User: A lysine on this BolA family transcriptional regulator from Pseudomonadota forms salt bridges with two aspartates of a nanobody.
The target: MLEKIKTILTENFNPTHLEVEDDSYRHRNHAGAKEHGGGHYNVIVVSHKFEGLNSLKRHRLVNAALKGDFESNAIHALAIKAHTPDEWSQHNKPLEG
The starting nanobody: EVQLVESGGGLVQTGDSLRLSCAASGSISFIFMMAWFRQAPGKQRELVARVFSDGDTNYADFAKVRFTISRDTAKQTVYLQMSSLRPEDTAVYYCAVLDVDGLYWGQGTQVTVSS

The predicted pose of the binder on its target:
């Protein structure tokens, strides 16, 4: 599943940085019924293709790409962080001193 | 919603060329990607080519040499130029559009290549 998500995001967004994490373990307190048809995923996708797009449009695009005809019920919840490379570099520029 | 109208399919002979067109209309917000897929009877739908809003293109291996995708942004239209057609290219060809509001599909246009 993780590799398929990474492949879809790479093909559609050609990211400069990509992180995909299966976060389903955080919900294991409900785990008696965790086979409910999908997992929980955290996604960080950094792409020049997001330039000129607001955060809502970026979330919609990532959601549409992942929840198209490939994975209609395999993803239960999706937490998306979608940045341009400039935004990523500025917000994650910690080590100056 | 986005409405897709495909045209240009038909019956041709091996070695012929065809140009498919797909015009997008309706409530277009932002078209991020336009693509062509194809499906032969009894087979899975497969990517032929895609073009992104930034101009990047991506082709399936079988299409890289013989097919060219292009986009007319003013007309919100995507084209597939198919050359050196073979019987194995026989399929229904579908236009697909990834807009901010969703992934949309055309109804398809039949391409039949006789030997």
């Amino acid at each position: 599943m993780l590799e398929k998500i990474k492949t879809i995001l790479t093909e559609n967004f050609n990211p400069t940085h990509l992180e995909v994490e299966d976060d389903s373990y955080r919900h294991r307190n409900h785990a008696g019924a965790k086979e409910h048809g999908g997992g929980h995923y955290n996604v960080i996708v950094v792409s020049h293709k997001f330039e000129g797009l607001n955060s809502l449009k970026r979330h919609r695009l990532v959601n549409a790409a992942l929840k198209g005809d490939f994975e209609s019920n395999a993803i239960h919840a999706l937490a998306i962080k979608a940045h341009t490379p400039d935004e990523w570099s500025q917000h994650n520029k910690p080590l100056e001193g | 919603e986005v409405q897709l109208v495909e045209s240009g399919g038909g019956l041709v002979q091996t070695g012929d060329s065809l140009r498919l067109s797909c015009a997008a209309s309706g409530s277009i917000s932002f078209i991020f990607m336009m693509a062509w897929f194809r499906q032969a009877p009894g087979k899975q739908r497969e990517l032929v080519a895609r073009v992104f809003s930034d101009g990047d293109t991506n082709y399936a291996d079988f299409a890289k040499v013989r097919f060219t995708i292009s986009r007319d942004t003013a007309k919100q239209t995507v084209y597939l130029q198919m050359s050196s057609l073979r019987p194995e290219d026989t399929a229904v060809y579908y236009c697909a559009v990834l807009d901010v509001d969703g992934l949309y599909w055309g109804q398809g246009t039949q391409v039949t290549v006789s030997s």
What else meets there?

Model: Besides that lysine, K49, the target offers N12, R60 and a hydrophobic patch including F13, L53 and L61. Structures and binding verdicts here are all predictions from modelling, not measurements. Numbering is sequential along each chain. Substitutions are always in the binder, and the reference is the best design so far.

User: Take F to Q at position 52 in CDR2 and D to S at 101 in CDR3. F52 rests against the target's N12 and K49, and D101 pairs with its R60. Stronger or weaker?

Model: Much weaker, by prediction. No reliable pose emerges, perhaps because a ring and a salt bridge go together.

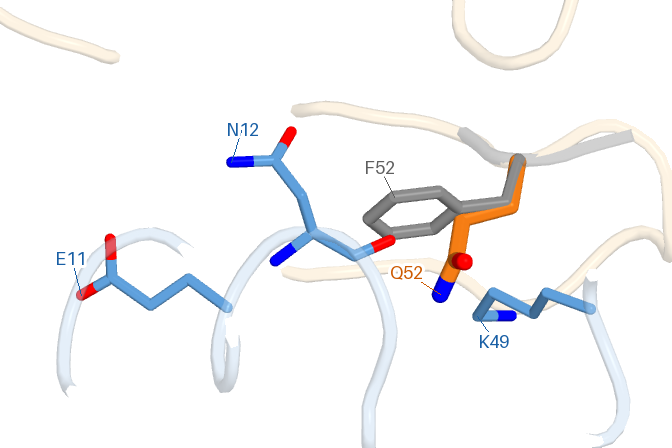
F to Q at position 52 on the earlier pose, with the old side chain gray, the new orange, and target E11, N12 and K49 blue. Throughout, dashed lines are the polar contacts of just the one model drawn; only those that persist from model to model count as bonds in the text.

User: Would F to L at position 52, with D to K at 99, outcompete the reference? D99 only grazes target L61.

Model: No, plausibly it loses badly. Its placement is uncertain; leucine may be a poor stand-in for the ring, or the charge reversal may hurt.

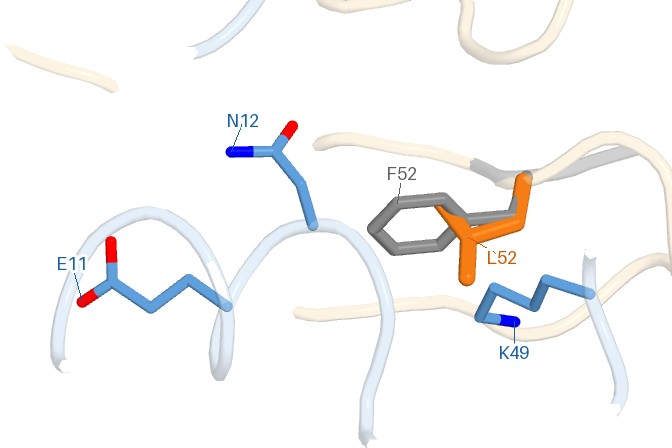
F to L at position 52, overlaid near target E11, N12 and K49.

User: Is binding lost with R to N at position 50 and N to K at 58? In CDR2, R50 brushes target E11 and N12, while N58 has no lasting contact.

Model: No, a gain is predicted, and this becomes the reference. N50 hydrogen-bonds to the target's E11 backbone, K58 reaches its N14, and CDR1 packs more widely. The shorter side chain at 50 may allow a closer fit.

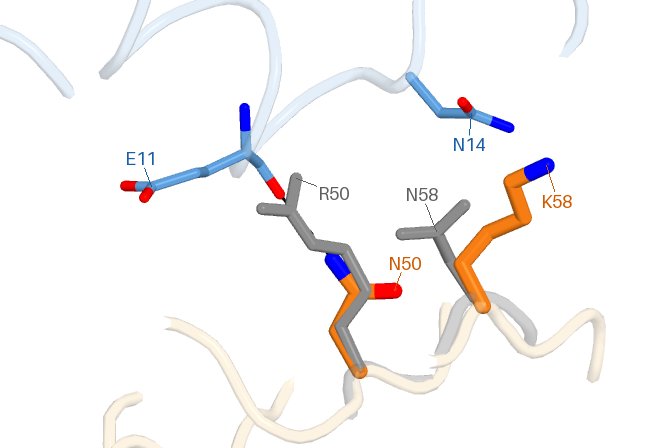
R to N at position 50 and N to K at 58, overlaid near target E11 and N14.

User: Judge F to M at position 52 with D to N at 54. F52 now touches target N12, F13, N14 and K49, and D54 pairs with K49. Does binding drop?

Model: Yes, sharply in the model, which finds no convincing pose. The lysine probably misses its neighboring ring, a countercharge, or both.

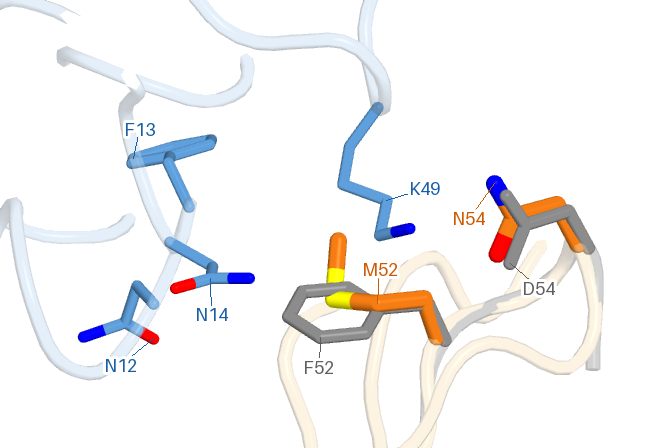
F to M at position 52 and D to N at 54, overlaid near target N12, F13, N14 and K49.

User: So if I introduce D to W at position 54, replacing that K49 partner, and Y to D at 104, which has no steady contact, does binding go down?

Model: Yes, a steep fall is predicted. The pose is unresolved, and the lost charge at 54 is again a suspect.

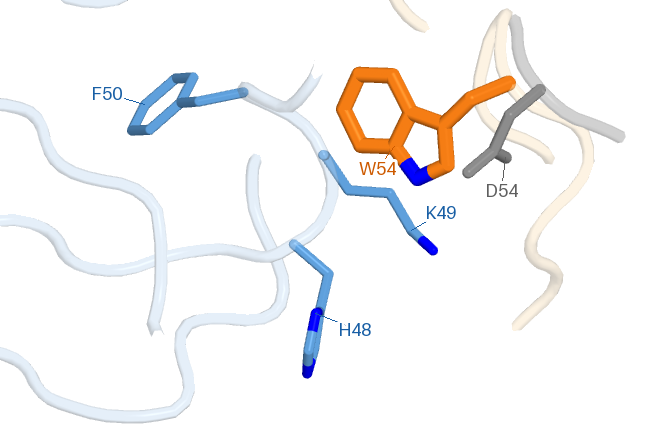
D to W at position 54, overlaid near target H48, K49 and F50.

User: Would M to R at position 33 in CDR1, with F to W at 52, beat the reference? M33 lies against target N12, also a partner of F52.

Model: Most likely, yes, and both carry forward. R33 hydrogen-bonds to N12, and W52 to its backbone while still covering N14 and K49. Both add hydrogen-bond donors, which seems to suit this polar edge.

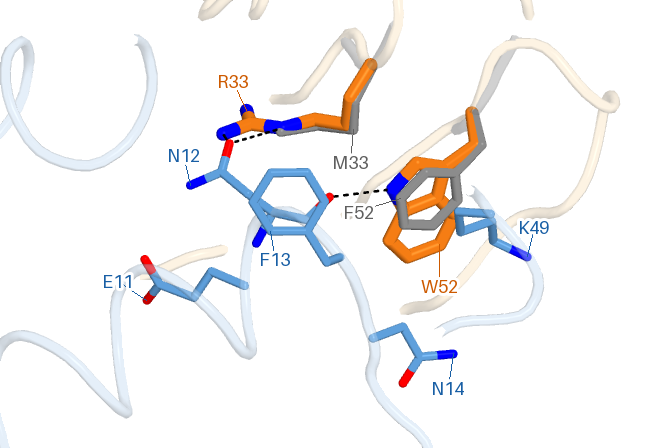
F to W at position 52 and M to R at 33, near target E11, N12, N14 and K49.

User: Stronger or weaker with W to V at position 52 and L to W at 98? Beyond those W52 contacts, L98 in CDR3 nestles against target N12, F13, L61, A64 and A65.

Model: Far weaker, the model says, with no dependable pose. Valine lacks the ring and its donor, and tryptophan may overfill the leucine's space.

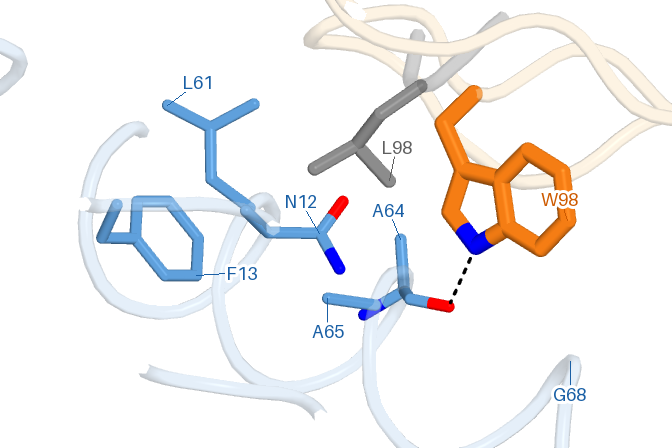
L to W at position 98, near target F13, L61, A64 and A65.

User: Would N to R at position 50, replacing the E11 backbone partner, and L to S at 98, on that same patch, outcompete the reference?

Model: No, it is expected to lose heavily. It cannot be placed confidently; serine probably leaves hydrophobic surface uncovered, and arginine undoes an earlier change.

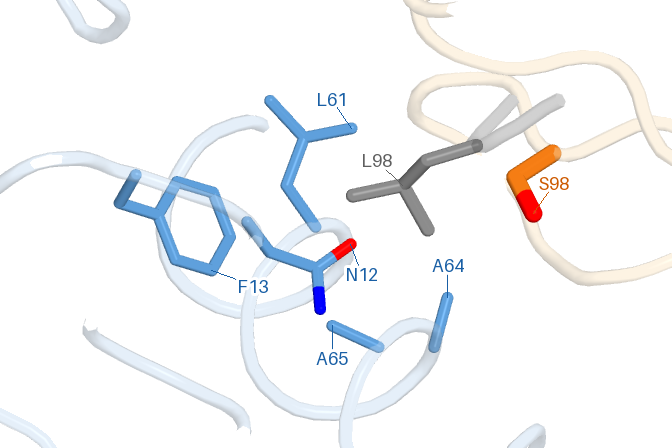
L to S at position 98, near target F13, L61, A64 and A65.

User: Is binding lost with R to L at position 33 and V to Q at 100? R33 bonds to target N12, and V100 leans on its R60 and L61.

Model: Yes, predicted binding declines greatly, without a settled pose. Leucine cannot make that hydrogen bond, and glutamine may be too polar beside L61.

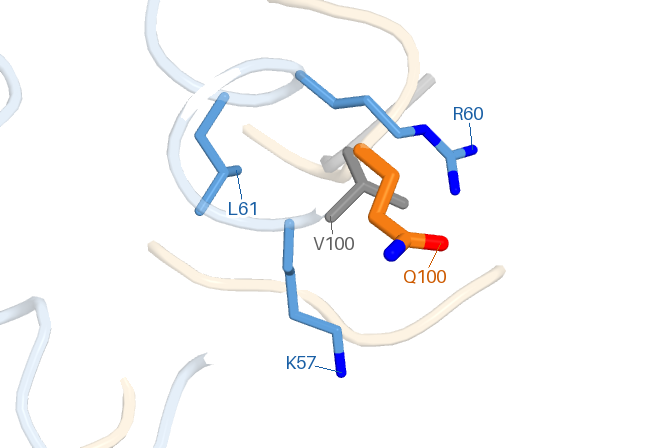
V to Q at position 100, overlaid near target K57, R60 and L61.

User: Judge I to L at position 28, a CDR1 residue without steady contact, and V to I at 100, against target R60 and L61. Does binding drop?

Model: No, it climbs in the prediction, giving a new reference. L28 stays out of contact, while I100 also reaches target K57, so the extra carbon may help. Binder R33 gains a bond to the E11 backbone, and F30 leaves K57.

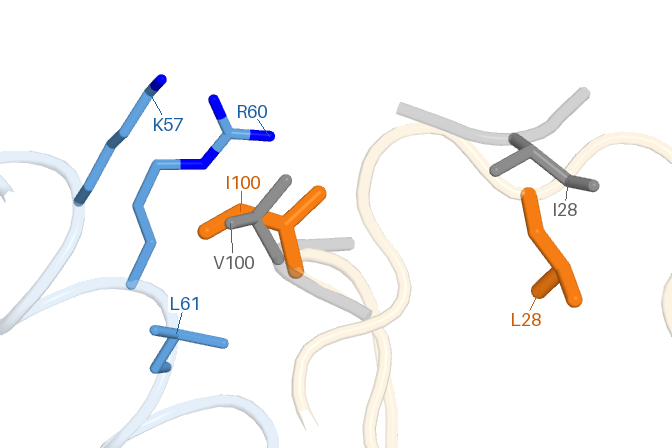
V to I at position 100 and I to L at 28, with target K57, R60 and L61.

User: If I introduce W to F at position 52 and D to Y at 101, does binding go down? They currently bond to the target's N12 backbone and R60, respectively.

Model: Yes, the modelled drop is large. F52 still touches N12 and K49 but cannot hydrogen-bond, and Y101 merely skims R60. Binder N50 and K58 lose their hydrogen bonds too, suggesting the polar edge loosens.

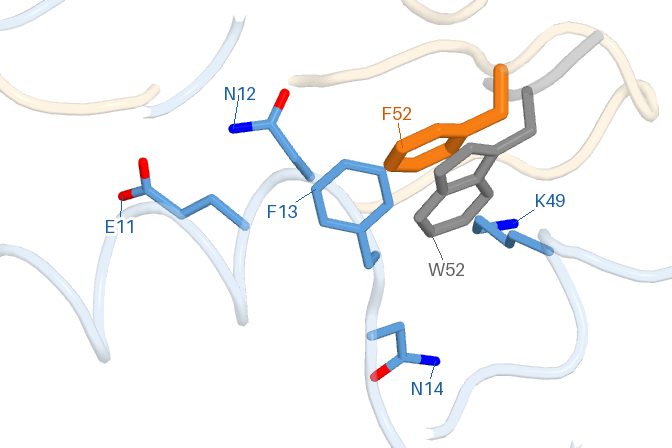
W to F at position 52, near target N12, N14 and K49.

User: Would F to L at position 32 with G to I at 102 beat the reference? F32 in CDR1 spans target F13, K49, L53 and L61; G102 grazes A64 and K67.

Model: Probably not; it should fall far short. With no trustworthy pose, either an underfilled patch or lost glycine flexibility could be responsible.

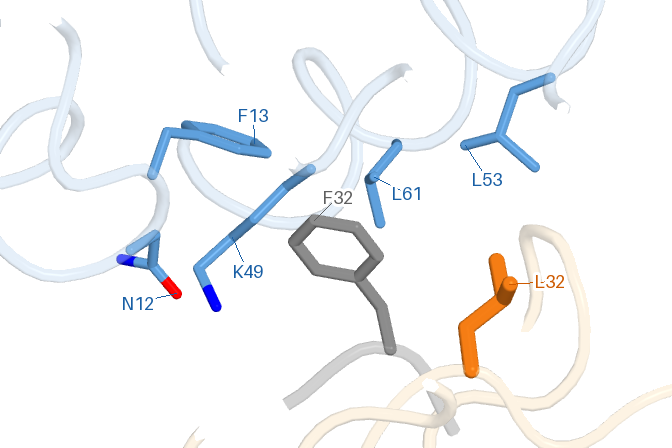
F to L at position 32, near target F13, K49, L53 and L61.

User: Stronger or weaker with F to W at position 30 and F to Y at 32? Both rings lie on target L53 and L61.

Model: Much weaker, as computed. W30 keeps its contacts, while Y32 bonds to the N12 backbone but leaves L53. Binder R33 and N50 lose the E11 backbone, so the larger side chains may shift the fit.

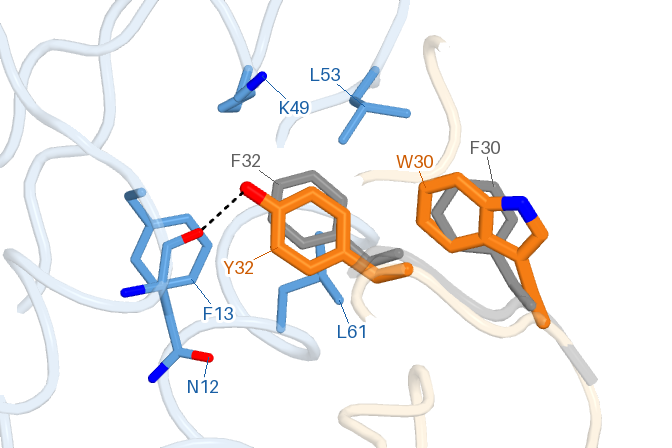
F to Y at position 32 and F to W at 30, near target N12, F13, L53 and L61.

User: Would K to N at position 58 and D to Q at 101 outcompete the reference? K58 hydrogen-bonds to target N14, and D101 pairs with R60.

Model: Plausibly not; they look evenly matched, so the reference stays. N58 hardly reaches N14, and Q101 trades the salt bridge for a backbone hydrogen bond with target K67. Both original contacts seem replaceable.

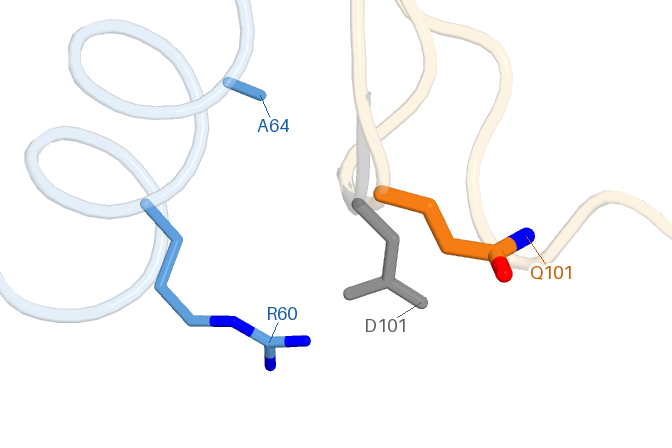
D to Q at position 101, near target R60 and A64.

User: Is binding lost with F to Q at position 32 and I to E at 100? Both touch target L61, with F32 also on F13 and L53, and I100 on K57 and R60.

Model: Yes, a large decline is predicted. Q32 bonds to the K49 backbone but abandons F13 and L53; E100 pairs with R60 but leaves K57. The new polar contacts apparently cannot repay the lost packing.

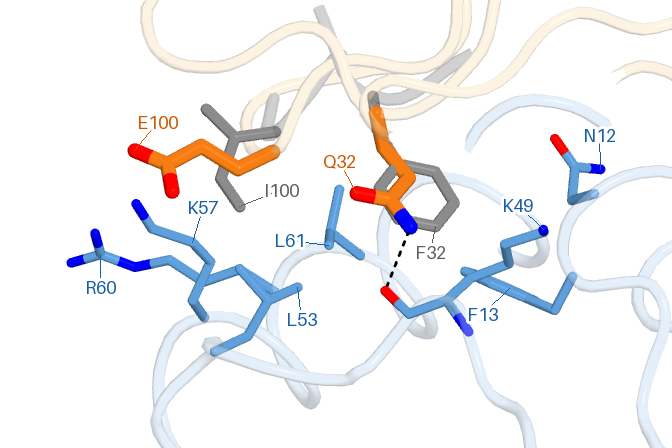
F to Q at position 32 and I to E at 100, near target F13, K49, L53, R60 and L61.

User: Judge R to M at position 33 with I to V at 100. R33 bonds to target E11 and N12, and I100 covers K57, R60 and L61. Does binding drop?

Model: Yes, steeply in the model. The nanobody sits differently, with M33 out of contact and V100 on target L56 and H59. Both residues appear in earlier references, so their effect seems to depend on context.

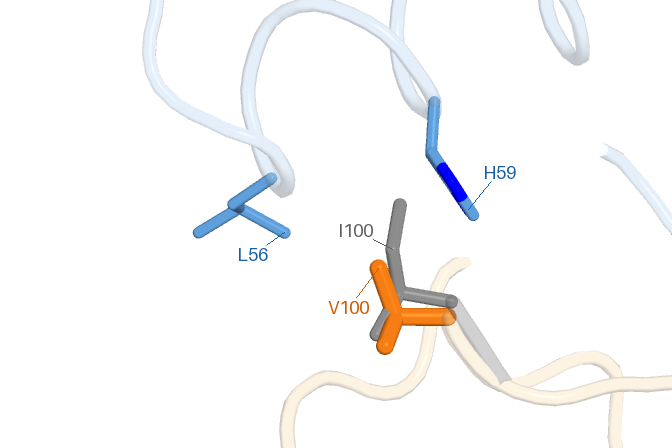
I to V at position 100, overlaid on the new pose near target L56 and H59.

User: Which design is best overall?

Model: The one carrying L28, R33, N50, W52, K58 and I100. It has a confident modelled interface and is predicted to bind far better than the start.
Its sequence: EVQLVESGGGLVQTGDSLRLSCAASGSLSFIFRMAWFRQAPGKQRELVANVWSDGDTKYADFAKVRFTISRDTAKQTVYLQMSSLRPEDTAVYYCAVLDIDGLYWGQGTQVTVSS

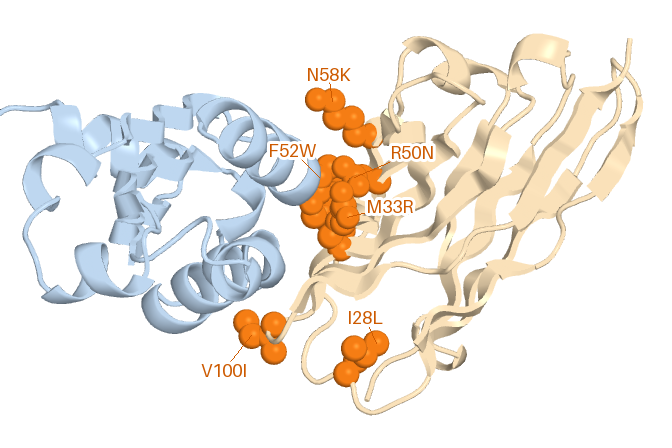
The final complex, with target pale blue, binder pale orange and changed side chains as orange spheres.

User: What does this target want from a binder?

Model: Substitutions come in pairs, so individual credit is inferred. The predictions favor binder F30, F32, L98 and I100 as hydrophobic cover around target L61. They favor hydrogen-bond donors, R33, N50 and W52, facing target E11 and N12, and acidic D54 and D56 beside K49, though D56 is never varied. Positions 58 and 101 look more flexible, tolerating asparagine and glutamine together. The predictions argue against losing the ring at 52 or the charge at 54, resizing 32 or 98, and putting polar side chains on the hydrophobic patch.